# Designing a nanobody against a copper(I)-binding protein

The target is a copper(I)-binding protein from unclassified Candidatus Kentron, possibly just one domain of it.

Target sequence: MRTIVISLLLVVWTATGCTMDRSEADITITDPWIREAPPGANALAGYMLLRNRSDTDINLVNAEGPDFDTIMFHETITRSGMATMVHLEQIRIPGQKQIAFQPGGMHLMLMQPKRNLTVGDESTIILTFAGGKEVIAEFKVRKSSSNHTTISGDSNTNSKHH

Starting nanobody, numbered sequentially: QVQLAETGGGLVQPGGARTLSCAASESILSLDSIGWYRQAPGKPRELVAEISRGGAIKYGDSLKGRFTISRDNAANTVNLQMNNLAPEDTALYYCNAAVISGPIIIKYWGQGTQVTVSS

In silico complex, binder last:
Amino acid sequence: MRTIVISLLLVVWTATGCTMDRSEADITITDPWIREAPPGANALAGYMLLRNRSDTDINLVNAEGPDFDTIMFHETITRSGMATMVHLEQIRIPGQKQIAFQPGGMHLMLMQPKRNLTVGDESTIILTFAGGKEVIAEFKVRKSSSNHTTISGDSNTNSKHH
Amino acid sequence: QVQLAETGGGLVQPGGARTLSCAASESILSLDSIGWYRQAPGKPRELVAEISRGGAIKYGDSLKGRFTISRDNAANTVNLQMNNLAPEDTALYYCNAAVISGPIIIKYWGQGTQVTVSS
């Protein structure tokens, strides 16, 4: 009944009704992924596109996940041809704007992995915003051969994504 | 944006009862789930009860059938009836809603209402 009834409702109203009746997300994440690192790496880099669909500013203030001891926000800044990694306490996303975590820019620094993470694995990351809102997403591990930069636990890294 | 406001907390004697209420800024039928969590001092937050959009109910493991969650669609509230309260039930009670958006889950939290069961 549920499959046949759901199919009938989807032809008439169920797909529309289910999707149109749901609250629209005020935060969206596109393409969450983790760059694969060599075995024994002390840190990995995580990336995503984070969009604020609300009319008010939001502040990303924490990130955590069961696969890592600590997750921090970092930004790679190039000054006089030298890349420097800067720690960010929080990240403000203005209303109706987005921010990209991407190689050569902002990223999640995923410290002290608790297990080996290889291509095809998924890792749960919980993002906490000021005011207590949480966004839970699965980050997919991708090949390092497309982006050949290893992130160490120290702040000396060259991040380049191709 | 989903905003949640809890009411009904306060001081209760052991064996007593209390009803908590959560008002939502959006229709509770538009949320993928809505319910209650609690956090005692120094302990992690734990599920008390939740209702899915389709009406399925889930209770936390430690409640022993003493708590009942219900949905009032006309008032746009979710209520938690708590019976036979014990000092172990002393906690900050949070309303929580979830919205599923593609591959992510967004959780919204109220500010909490304190329930204190005096021994």

All structures and outcomes here are computed predictions, and none comes from an experiment.

## CDR1 and the middle of CDR3

Q: What do the binder mutations S30->Q in CDR1 and I104->M in CDR3 do?

A: They are predicted to be damaging. S30 hydrogen-bonds to target S23, while I104 rests against target strand residues T28, I29, V135 and A137. Longer, more flexible side chains may fit poorly here, but the mutant cannot be placed reliably, so its contacts are unknown.

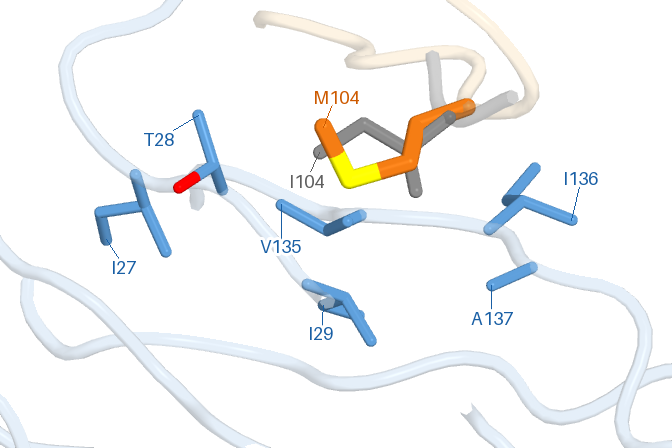
I104->M near target T28, I29, V135 and A137, with the old side chain gray, the new one orange and target residues blue. Only one of the repeated predictions is pictured each time, with dashes for its possible hydrogen bonds; some don't hold up in repeat predictions, and the text doesn't count them.

Q: What about L31->P with I104->T?

A: This pair is predicted to bind worse than the start, again with an uncertain binding position. Binder L31 only grazes target S23, but proline could distort CDR1. Threonine brings a polar group to the largely hydrophobic patch that I104 covers, so either mutation could be responsible.

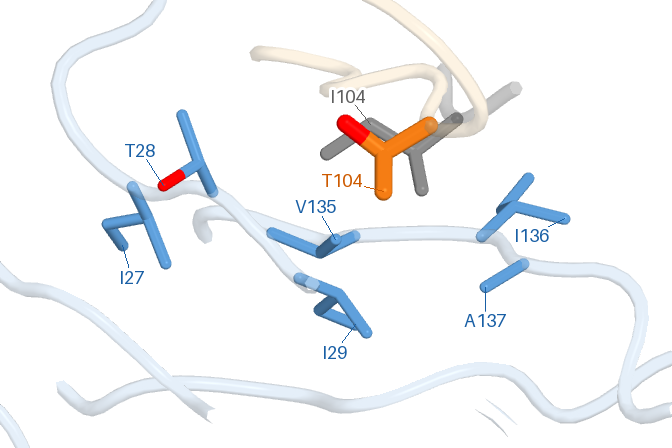
I104->T beside target T28, I29, V135 and A137.

Q: How does the binder fare with L29->R and P103->R?

A: It is predicted to bind better and becomes the best design so far. P103 only brushes target I136, A137 and E138, whereas R103 forms a salt bridge with target E122. That pairing plausibly helps, although R29 may contribute despite making no lasting contact, like L29 before it.

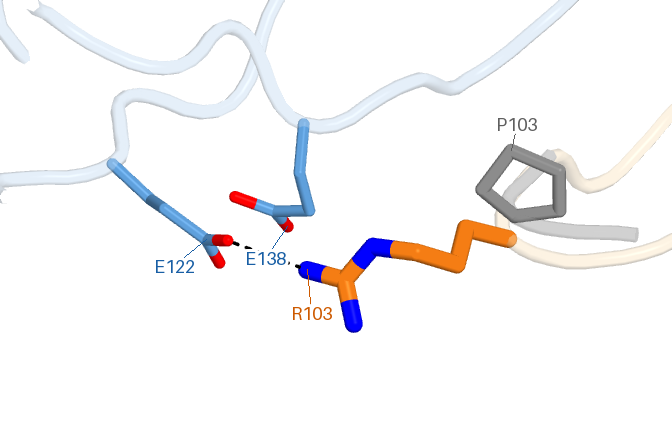
P103->R near target E122 and E138.

## CDR3 along the target's strands

Q: What follows from I104->L and Y108->K?

A: Predicted binding is far worse, and both are dropped. Binder Y108 hydrogen-bonds to target D26 and lies against target K133. Lysine lacks the ring and might repel K133, while leucine changes the shape offered to target T28, V135 and A137. Without a dependable model of the mutant complex, these remain inferences.

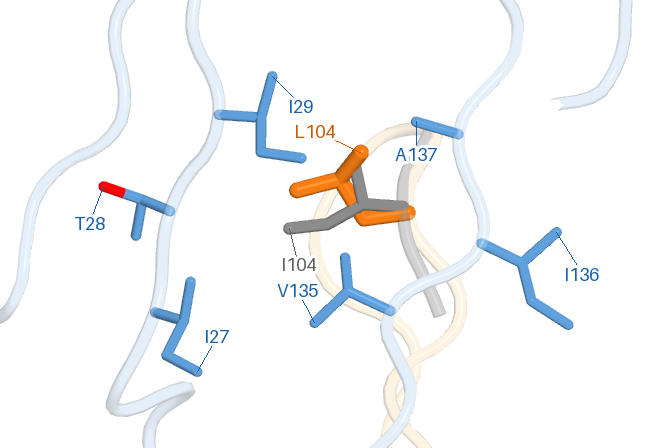
I104->L beside target T28, V135 and A137.

Q: And S101->W with Y108->D?

A: These are predicted to be severely damaging, and no trustworthy placement emerges. Binder S101 only skims target A25, and tryptophan may be too bulky there. Aspartate at 108 removes the aromatic surface and could put a negative charge beside target D26.

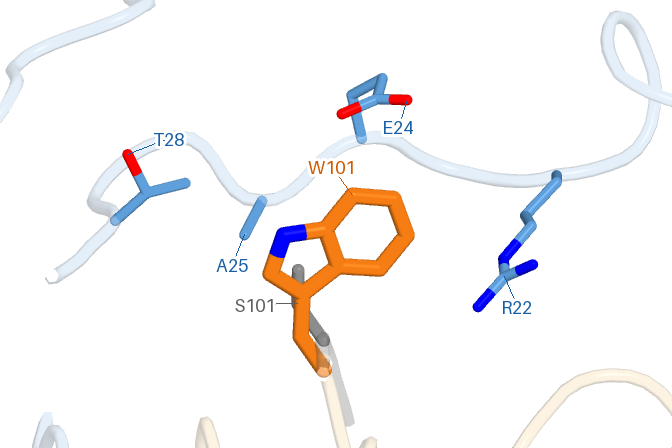
S101->W near target R22, E24, A25 and T28.

Q: What happens when E26->D and I106->V shorten two binder side chains?

A: The trial is predicted to be advantageous, and both mutations are kept. Binder D26 retains the hydrogen bond to target S23. V106 still meets target A25, K133 and V135 but loses I27, while binder V99 gains contact with target E24 and A25. The shorter side chains may let the loops settle closer.

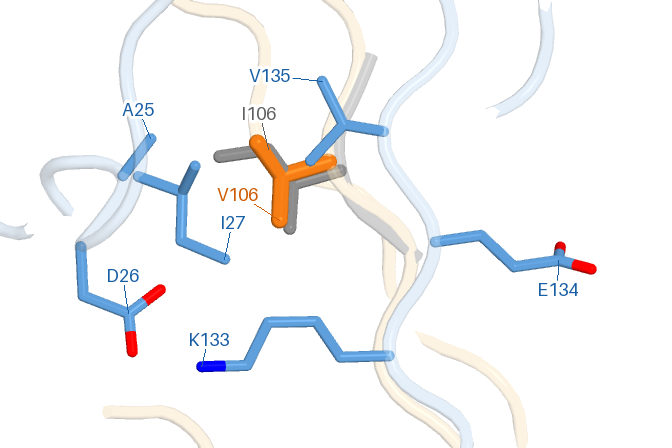
I106->V among target A25, I27, K133 and V135.

Q: What is the effect of A56->K and K107->L?

A: They are predicted to be tolerated, with essentially no change, and are not adopted. Binder position 56, in CDR2, has no stable contact either way. L107 keeps the backbone hydrogen bond to target E134 and the contact with I136, and adds packing against E134. A bond between backbones needs no particular side chain, which may explain the tolerance.

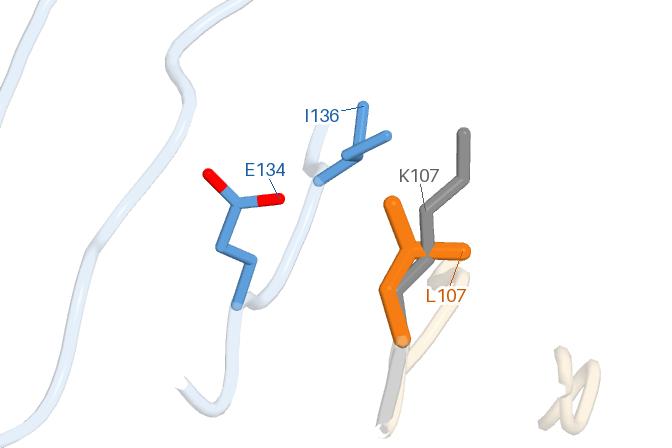
K107->L beside target E134 and I136.

## The rim of the interface

Q: How do I28->V in CDR1 and G54->D in CDR2 turn out?

A: The binder is predicted to bind better, making this the best design so far. Neither position touches the target consistently before or after, so the contacts do not explain the gain.

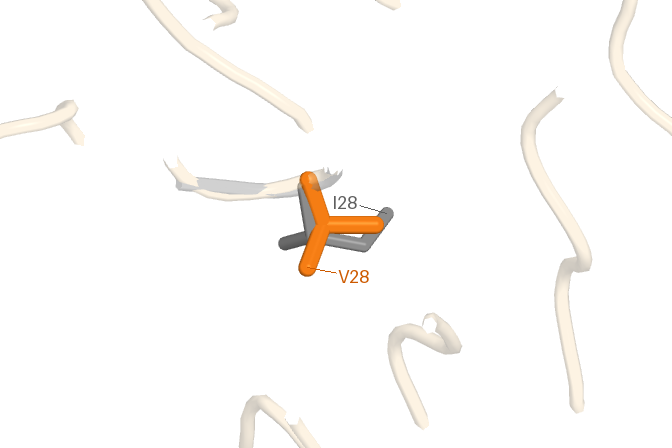
I28->V, with no target residue close enough to draw.

Q: What comes of R29->Q with S101->K?

A: Binding is predicted to worsen, so R29 and S101 stay. Binder position 29 still has no regular partner, and K101 grazes target A25 and T28 just as serine does. The contacts reveal no cause.

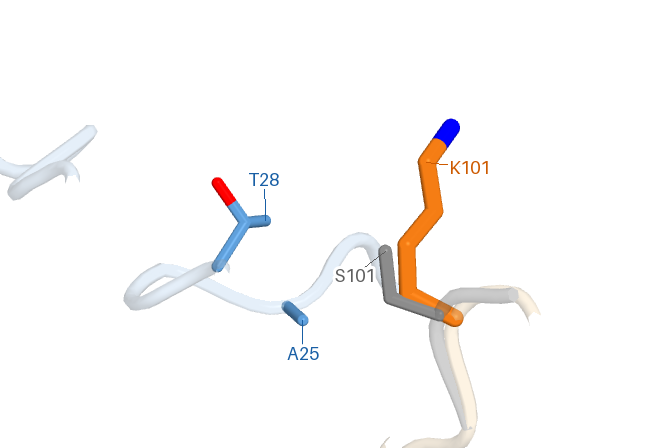
S101->K near target A25 and T28.

## The target's R22 loop and neighbouring strands

Q: What if the binder takes D26->Y and R53->Q?

A: It is predicted to bind far worse. Y26 leans on target S23 but loses the hydrogen bond. Q53 removes a positive charge close to target R22, yet also gives up arginine's packing against it. The lost contacts may outweigh any relief from repulsion.

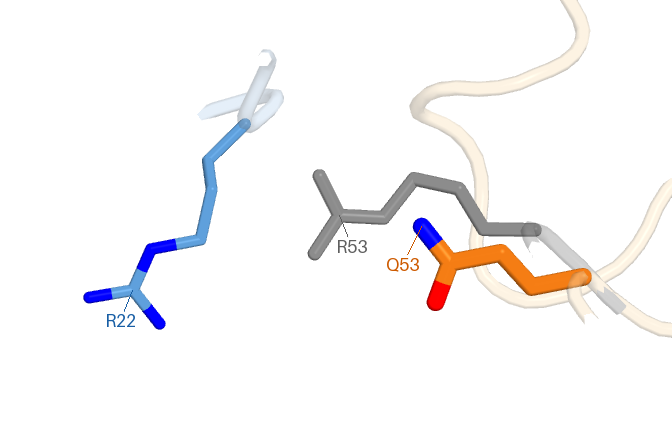
R53->Q near target R22.

Q: What do the reversions R103->P and V106->I do?

A: Together they are predicted to be highly damaging. The salt bridge to target E122 disappears. Binder I106 regains target I27, but V99 loses target E24 and Y108 loses its hydrogen bond to the backbone of target D26. This supports keeping R103 and V106, without separating their contributions.

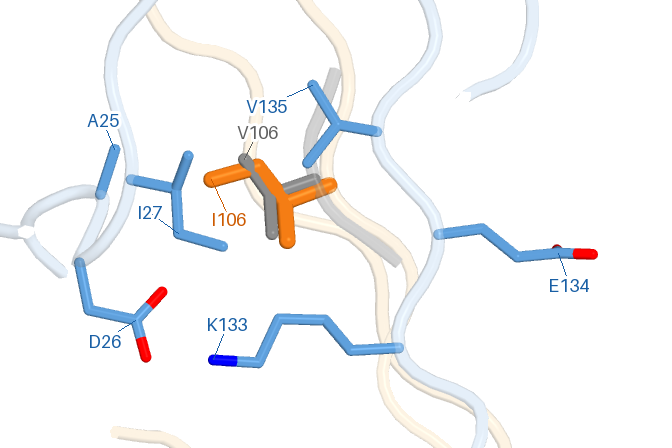
V106->I among target A25, D26, I27, K133 and V135.

Q: How about S101->A with K107->Q?

A: The pair is predicted to bind worse than the best design so far. Binder A101 loses a faint contact with target T28. Q107 keeps lysine's contacts with target E134 and I136 and even adds a hydrogen bond to E134. The serine hydroxyl might support the loop's shape, but the contacts give no clear explanation.

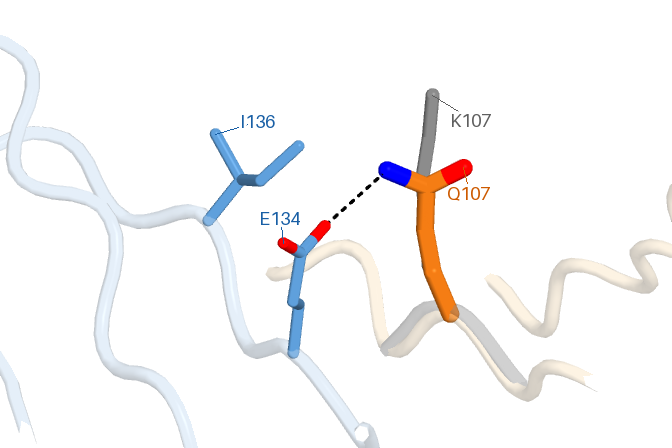
K107->Q beside target E134 and I136.

Q: What results from D32->K and R103->S?

A: A large loss of binding is predicted, and the binder's position becomes uncertain. Each mutation removes one side of a salt bridge: binder D32 pairs with target R22, and binder R103 with target E122. K32 could also repel R22, while serine is short and uncharged.

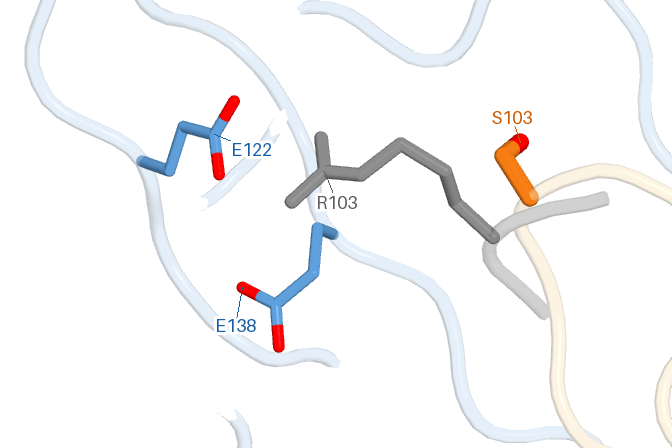
R103->S near target E122 and E138.

Q: How does CDR1 respond to D26->L and S27->Y?

A: The mutations are predicted to be very damaging. Leucine cannot make aspartate's hydrogen bond to target S23, and both L26 and the previously unengaged position 27 merely brush that residue. Binder framework residue W109 also loses a hydrogen bond to target E134, suggesting an effect beyond CDR1.

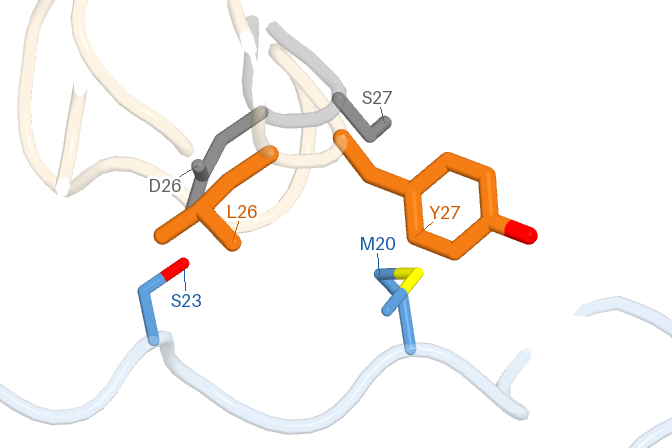
S27->Y and D26->L near target M20 and S23.

Q: What about S30->Y together with S101->V?

A: This binder is predicted to bind much worse. Y30 spreads across target D21, R22 and S23 and keeps the backbone-to-backbone bond with S23, but serine's other hydrogen bonds there vanish. Binder V101 still only skims target A25 and T28. Broader packing may be a poor exchange for those bonds, though valine could also disturb CDR3.

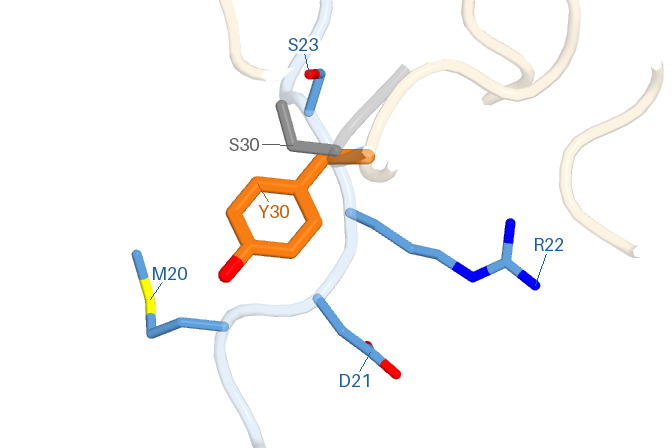
S30->Y beside target M20, D21, R22 and S23.

## The whole interface

The best design overall carries E26->D, I28->V, L29->R, G54->D, P103->R and I106->V. It is predicted to bind far better than the start, with a confidently modelled interface.

Final sequence: QVQLAETGGGLVQPGGARTLSCAASDSVRSLDSIGWYRQAPGKPRELVAEISRDGAIKYGDSLKGRFTISRDNAANTVNLQMNNLAPEDTALYYCNAAVISGRIIVKYWGQGTQVTVSS

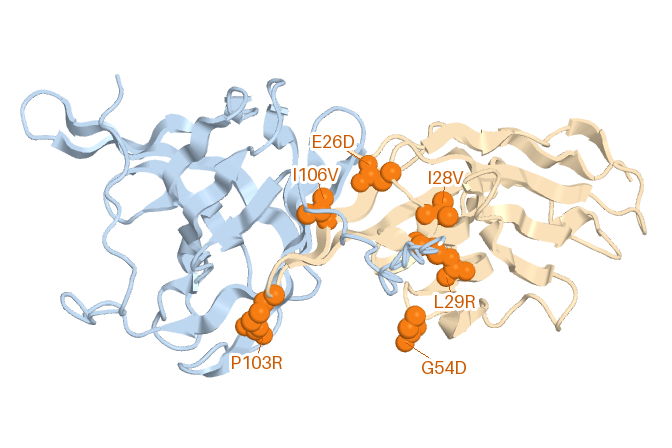
The final complex, with the target pale blue, the binder pale orange and side chains that differ from the start as orange spheres.

The predictions favor a CDR3 that runs along a target strand, with binder I105 and K107 bonded backbone to backbone with target I136 and E134. Around these, they favor branched hydrophobic side chains at binder I104 and V106, an aromatic hydrogen-bond donor at Y108 against target D26 and K133, and a long positive side chain at 103 facing target E122.

At the target's R22 and S23, they favor compact polar residues: binder D26 and S30 to hydrogen-bond with S23, and an acidic D32 to pair with R22, against which binder R53 also rests.

Changes to avoid include bulky or hydrophobic replacements at binder positions 26 and 30, loss of the salt bridges, and a charge in place of Y108. Every trial replacing S101 or I104 is also predicted to bind worse. Because all mutations come in pairs, each preference for a single position remains an inference.